# Mutating a nanobody against a GNAT family acetyltransferase

Our target is a GNAT family acetyltransferase from Lachnospiraceae.

Target sequence: MVQRKDLLHLSFYEKSPYLGSDGPLRYRIEKSEEGEDDAKKKVMKVTIWPGPFSFDKTPEEKMSSVNFEFKEEALDEIAKWISEKSSEMKES

Starting nanobody, numbered sequentially along the chain: DVQLQASGGGSVQAGGSLRLSCVASQNGSWSLLHGWYRQVPGSQRERVALIFGGFITIAGSVEGRFTISRDNAKNSIYLQMNNLKPEDSAVYYCRASDLREYWGQGTQVTVSS

The two are predicted to dock like this:
Amino acid sequence: MVQRKDLLHLSFYEKSPYLGSDGPLRYRIEKSEEGEDDAKKKVMKVTIWPGPFSFDKTPEEKMSSVNFEFKEEALDEIAKWISEKSSEMKES
Amino acid sequence: DVQLQASGGGSVQAGGSLRLSCVASQNGSWSLLHGWYRQVPGSQRERVALIFGGFITIAGSVEGRFTISRDNAKNSIYLQMNNLKPEDSAVYYCRASDLREYWGQGTQVTVSS
Repeated sequence: MVQRKDLLHLSFYEKSPYLGSDGPLRYRIEKSEEGEDDAKKKVMKVTIWPGPFSFDKTPEEKMSSVNFEFKEEALDEIAKWISEKSSEMKES
Repeated sequence: DVQLQASGGGSVQAGGSLRLSCVASQNGSWSLLHGWYRQVPGSQRERVALIFGGFITIAGSVEGRFTISRDNAKNSIYLQMNNLKPEDSAVYYCRASDLREYWGQGTQVTVSS
């Protein structure tokens, strides 16, 4: 289970992605952009994939990404979302 | 937004086979976490199979009989159902999950003795 306390403050993501895992689920949280030209805005891009390989060693076709608002409150939503996906993988 | 279209259901005698298909529209975000669920009237919807990248789980009640697969080129997932039993009769739904949850409309599977 991923909790908000397992994730860093927003200021970290201005400079660097964060990589973590929860059982078989791997995740990467990073600053990104969405939209075009005048409508571009910062977002928090969260990528998940099944292990065992790292982000760089996993084919993009095995990954799923979603965007959240680039703000501190979104990190609570991100922790919850990652935990939900991890839990779905563990169900039998 | 993603739209899911399920098909392939029908009536079959026990011991028979069916292949369900679920096609996803590719307008907007895509997700690789998909599943097949089934529901008998009056009961909760239960998960039958999940596929996520190369990770697959199959419910114990259908293990060895059902197989889930994905064709990325066609944005489709499949449920191959072999050695069907009357207990497998249900409406089968496909599901895709990313930030939001998307469900197909369901396809009826009826297995007679």

Every structure and binding outcome here is a computed prediction, not a measurement.

## 1. Position 53

We begin in the binder's CDR2 with p.Gly53Ala, and predicted binding is greatly reduced. The glycine only grazes the target's Pro50 and Lys62, and with alanine the complex cannot be placed reliably. Such faint contacts don't explain the loss. The starting design remains our best so far, the incumbent.

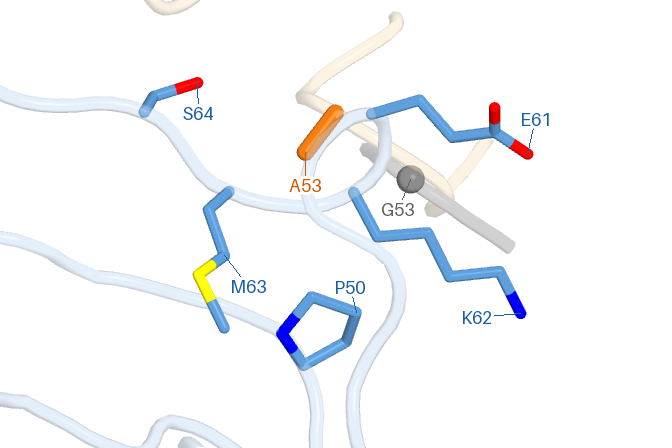
Here is p.Gly53Ala near target Pro50 and Glu61 to Ser64, with the old side chain gray, the new one orange and target residues blue. Each close-up shows one of several predicted models, with close polar atoms joined by dashes; the description keeps to bonds found in a majority of the models.

## 2. Positions 33, 52 and 99

Together, p.Leu33Ile, p.Phe52Lys and p.Leu99Arg rank far worse, leaving no dependable pose. Notice where the binder's Phe52 sits: among the target's Ile48, Trp49, Pro50, Ser64 and Met89. Its Leu99 meets target Val66 and Phe68, and its Leu33 meets target Lys85. Charges in those largely nonpolar patches are probably costly, though we cannot separate the mutations.

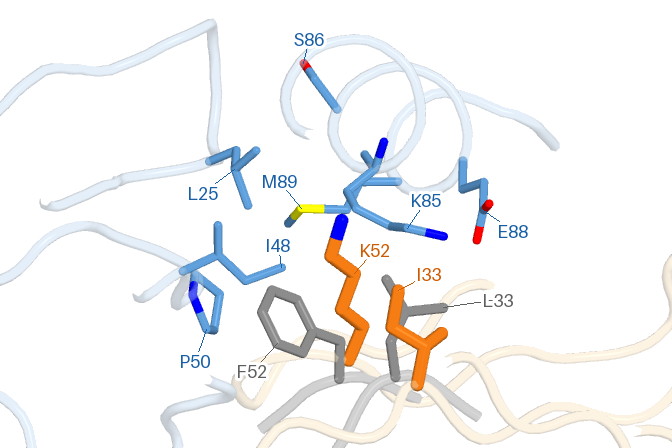
We overlay p.Phe52Lys and p.Leu33Ile on the earlier pose, near target Ile48, Pro50, Lys85 and Met89.

## 3. Positions 52 and 95

With p.Phe52Ile and p.Arg95His, the modelled interaction gets much weaker, and the pose becomes uncertain. Isoleucine stays hydrophobic but lacks the ring's broad face. In CDR3, Arg95 forms a salt bridge with the target's Glu88, despite the like charge of target Lys85 nearby. Histidine, shorter and mostly neutral, may not replace it.

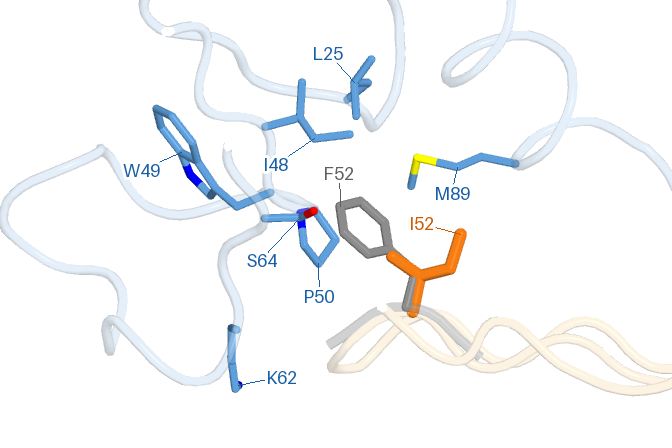
This overlay on the earlier pose shows p.Phe52Ile near target Ile48, Trp49, Pro50 and Met89.

## 4. Positions 55 and 95

Predicted affinity decreases with p.Phe55Gln and p.Arg95Lys, and no trustworthy pose emerges. Glutamine removes a ring that rests against the target's Pro50 and Met89. Lysine keeps the charge facing target Glu88 but changes its reach and geometry. Either could matter, and we still hold the starting design.

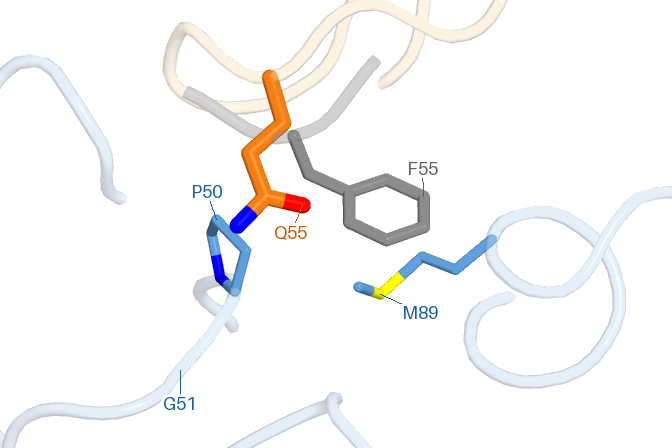
We see p.Phe55Gln beside target Pro50, Gly51 and Met89.

## 5. Positions 55, 57 and 58

The CDR2 mutations p.Phe55Tyr, p.Thr57Val and p.Ile58Leu rank better. Tyrosine keeps the ring against the target's Pro50 and Met89, reaches Pro24, and hydrogen-bonds to the Met89 backbone. Valine contacts target Ser92, where threonine only brushed Met89 and Glu91. Binder position 58 has no lasting contact either way, while binder Leu33 now also meets target Glu88.

The added hydroxyl is a plausible contributor, but this step doesn't isolate it. All three mutations enter the incumbent.

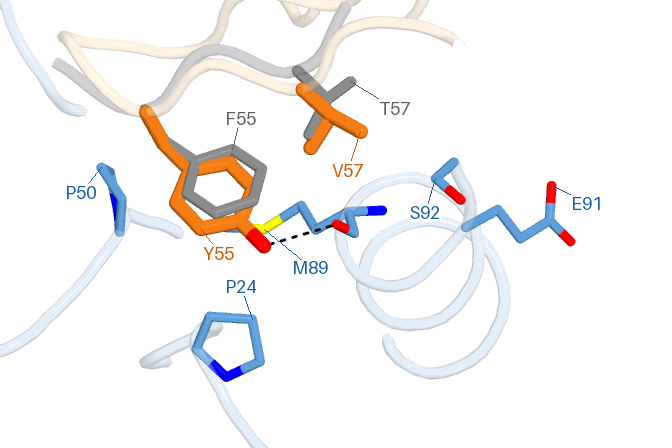
Here p.Phe55Tyr and p.Thr57Val appear with target Pro24, Pro50, Met89 and Ser92.

## 6. Positions 31, 52 and 57

Add p.Ser31Asp, p.Phe52Tyr and p.Val57Leu, and the nanobody is far less likely to bind, by the model, with no settled pose. Aspartate brings negative charge near the target's Glu61. A hydroxyl may be unwelcome in the hydrophobic patch around binder position 52, and leucine adds bulk by target Ser92. These remain guesses.

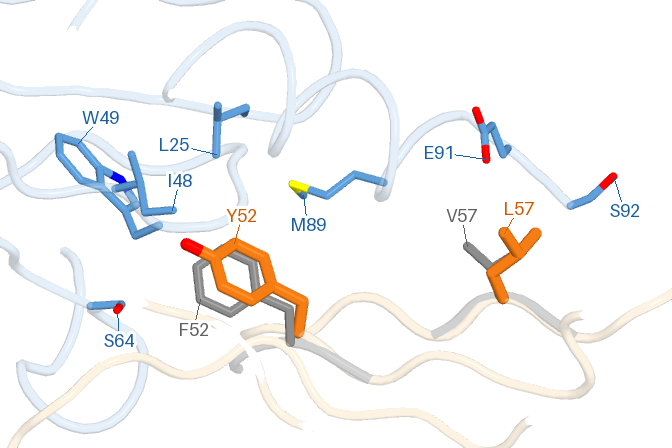
On the earlier pose, p.Phe52Tyr and p.Val57Leu are drawn with target Ile48, Trp49, Met89 and Ser92.

## 7. Position 31

Now take p.Ser31Asn alone, in CDR1: predicted affinity increases. Serine makes only glancing contact with the target's Glu61, Met63 and Ser64. Asparagine lies along Glu61, Lys62 and Met63 and hydrogen-bonds to their backbone, while its own backbone bonds to Ser64. A neutral amide can both donate and accept hydrogen bonds, which seems to suit this stretch. The incumbent gains Asn31.

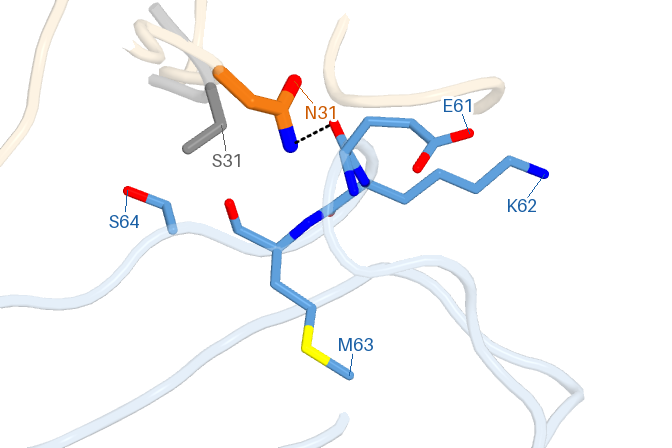
This view shows p.Ser31Asn with target Glu61, Lys62, Met63 and Ser64.

## 8. Position 99

In CDR3, p.Leu99Tyr makes the modelled interaction weaker. The incumbent's leucine touches the target's Val66, Phe68 and Trp81, and so does tyrosine. Elsewhere, binder Asn31 trades its backbone partner Lys62 for Glu60 on the target. The contacts offer no clear explanation, and we keep leucine.

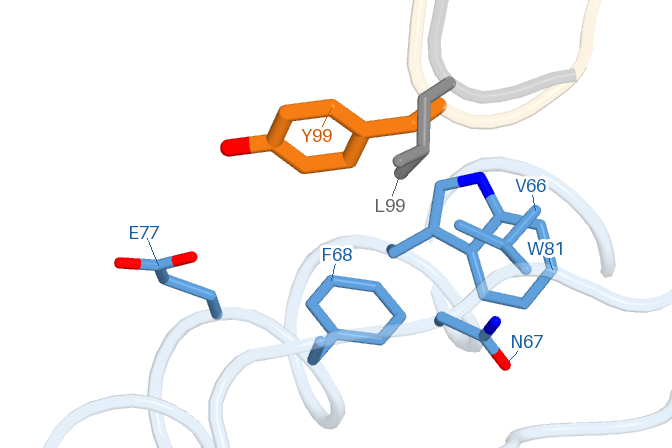
We see p.Leu99Tyr beside target Val66, Phe68 and Trp81.

## 9. Position 31

Predicted binding is reduced by p.Asn31Leu. Leucine is about asparagine's size, but its side chain cannot hydrogen-bond, and it keeps no steady contact with the target's Glu61 to Ser64. Framework Arg47 gains contact with target Glu91, evidently without compensating. We infer that the amide matters more than bulk, and Asn31 stays.

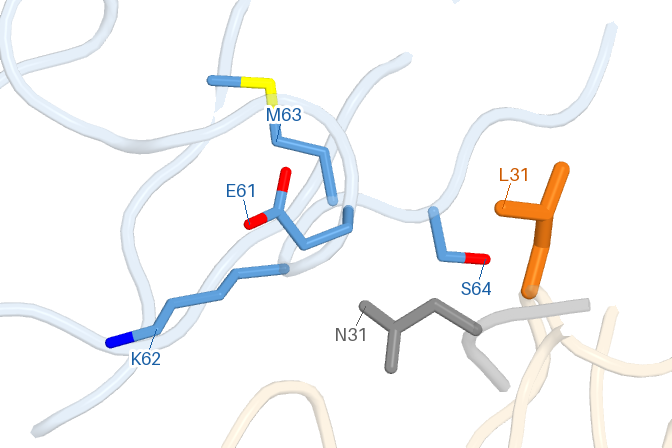
Here p.Asn31Leu is shown with target Glu61 through Ser64.

## 10. Positions 32, 55 and 99

The combination p.Leu32Pro, p.Tyr55Arg and p.Leu99Pro ranks far worse and cannot be positioned with confidence. Binder Leu32 only skims the target's Ser64, but proline restricts the backbone and may distort either CDR1 or CDR3. Arginine, meanwhile, puts charge where a ring met target Pro24, Pro50 and Met89.

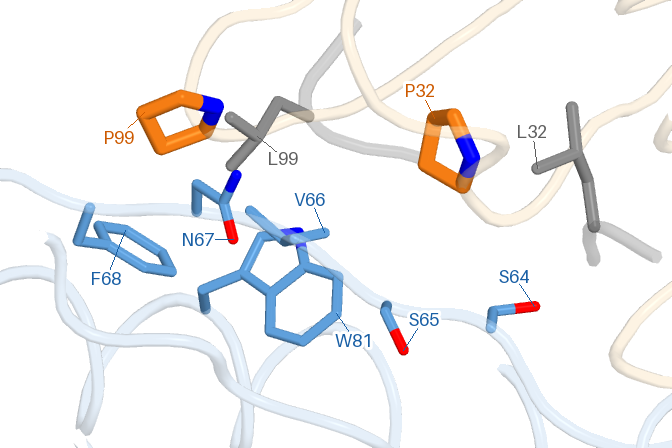
This close-up shows p.Leu99Pro and p.Leu32Pro near target Ser64, Val66, Phe68 and Trp81.

## 11. Position 55

On its own, p.Tyr55Gly sharply decreases predicted affinity, leaving the pose unresolved. Glycine gives up the ring against the target's Pro24, Pro50 and Met89, along with the hydroxyl, and may loosen CDR2. Because nothing else changes, this is our clearest evidence so far that Tyr55 matters.

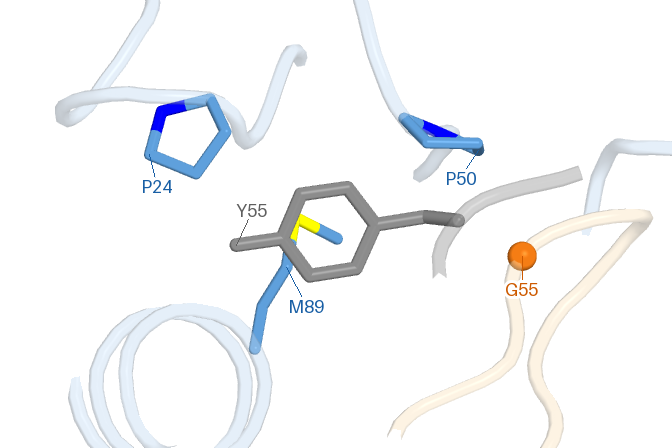
We see p.Tyr55Gly with target Pro24, Pro50 and Met89.

## 12. Positions 52, 55 and 98

Under p.Phe52Met, p.Tyr55Trp and p.Asp98Ile, predicted binding is greatly reduced, again without a credible pose. Methionine is flexible where phenylalanine is flat, and tryptophan is larger than tyrosine and lacks its hydroxyl. Binder Asp98 hydrogen-bonds through its backbone to the target's Trp81 and Lys85, so isoleucine might act by reshaping the loop. We cannot single out a cause.

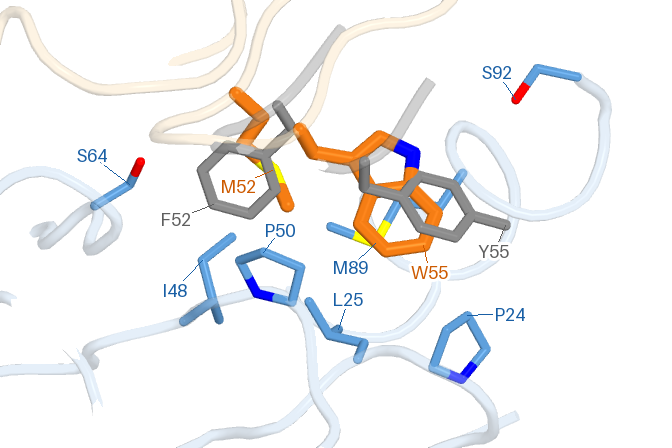
Here p.Phe52Met and p.Tyr55Trp appear near target Pro24, Ile48, Pro50 and Met89.

## 13. Positions 33 and 98

The modelled interaction gets far weaker with p.Leu33Arg and p.Asp98Phe, and no arrangement is convincing. Binder Leu33 leans against the target's helical Lys85 and Glu88. Arginine could pair with the glutamate, but it adds positive charge near the lysine just as phenylalanine removes a negative one. That imbalance may be the trouble.

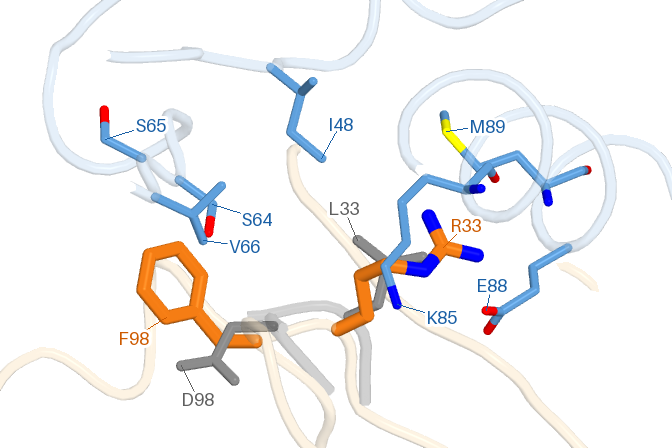
Laid onto the earlier pose, p.Leu33Arg and p.Asp98Phe are shown with target Val66, Lys85 and Glu88.

## 14. Positions 98 and 99

A nanobody carrying p.Asp98Lys and p.Leu99Pro is much less likely to bind, by the model. Its pose is unreliable. Lysine reverses the charge near the target's Lys85, while proline sacrifices leucine's reach toward target Val66, Phe68 and Trp81 and may bend CDR3. The incumbent from step 7 stands.

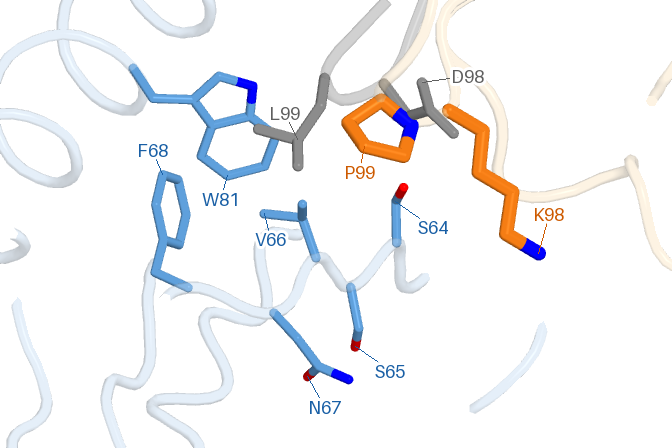
This view shows p.Leu99Pro and p.Asp98Lys near target Val66, Phe68 and Trp81.

## 15. Positions 33 and 53

With p.Leu33Phe and p.Gly53Ile, predicted binding is improved. Phenylalanine keeps the contacts with the target's Lys85 and Glu88 and extends to Ile48 and Met89. Isoleucine nestles against target Pro50, Lys62 and Met63, where glycine hardly engaged. Binder Val57 gains target Met89, while binder Asn31 lets go of Lys62 and loses its packing against Glu61 but settles against Ser64.

Fuller nonpolar packing probably helps, and both mutations join the incumbent. Remember alanine in step 1: the loss there cannot simply mean that position 53 has no room. Whether isoleucine needs the other changes is untested.

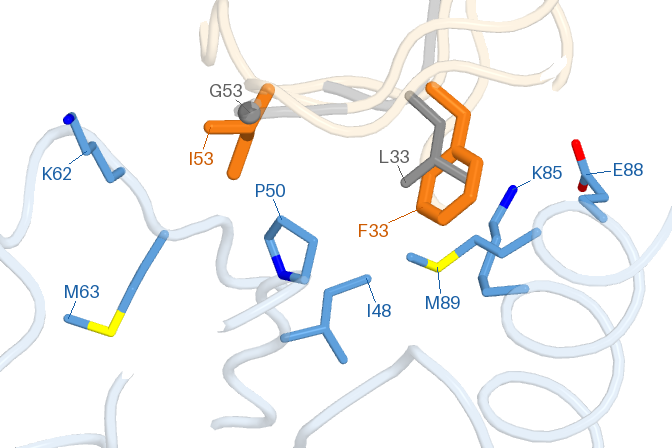
We see p.Leu33Phe and p.Gly53Ile with target Ile48, Pro50, Met63, Lys85 and Met89.

## 16. Positions 50, 58 and 95

Combining p.Leu50Tyr, p.Leu58Tyr and p.Arg95Ser gives a design that ranks far worse. Binder Tyr50 adds target Met89 to leucine's contact with Glu88, but Tyr58 finds no steady partner, and Ser95 loses the salt bridge to target Glu88. Binder Phe33 also loses Glu88, Val57 loses Met89, and Asp98 loses its backbone bond to Lys85. The missing salt bridge is a reasonable suspect, though it isn't isolated.

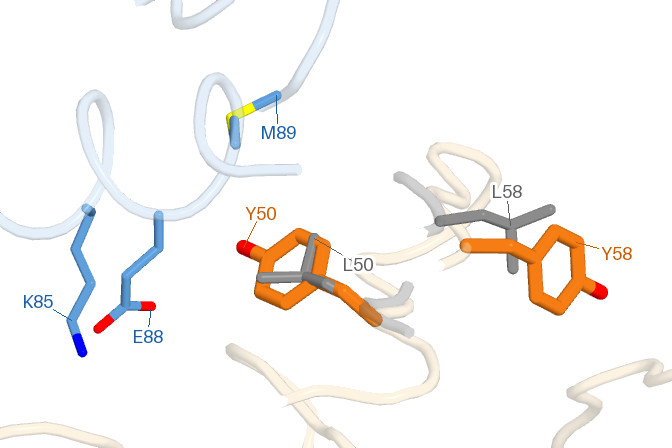
Here p.Leu50Tyr and p.Leu58Tyr appear with target Lys85, Glu88 and Met89.

## What the predictions favor

The best design comes from step 15 and ranks far better than the start, with a confidently modelled interface. It carries p.Ser31Asn, p.Leu33Phe, p.Gly53Ile, p.Phe55Tyr, p.Thr57Val and p.Ile58Leu.

Final sequence: DVQLQASGGGSVQAGGSLRLSCVASQNGSWNLFHGWYRQVPGSQRERVALIFIGYIVLAGSVEGRFTISRDNAKNSIYLQMNNLKPEDSAVYYCRASDLREYWGQGTQVTVSS

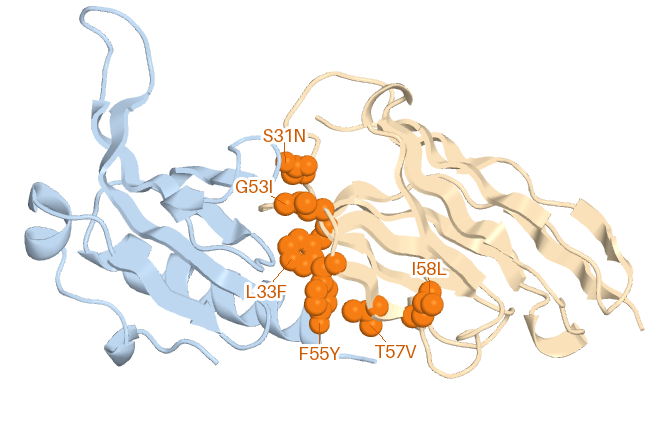
The whole final complex shows the target in pale blue, the binder in pale orange and the side chains that differ from the start as orange spheres.

So what does this target want? The predictions favor nonpolar cover around its Ile48, Pro50 and Met89, supplied by the binder's Phe33, Phe52, Ile53, Tyr55 and Val57. They favor a neutral amide at binder position 31 for the target backbone around Glu61 to Met63, and leucine at 99 against target Val66, Phe68 and Trp81.

Along the target's helix, they favor keeping the binder's Arg95 salt bridge, Leu50 packing, and hydrogen bonds from Arg47, Ser97 and Asp98, although none is tested alone.

They disfavor leucine at binder position 31, alanine at 53, glycine at 55 and tyrosine at 99. On evidence from combined mutations only, they also argue against replacing Phe52, putting charges in the nonpolar patches, or introducing proline at 32 or 99.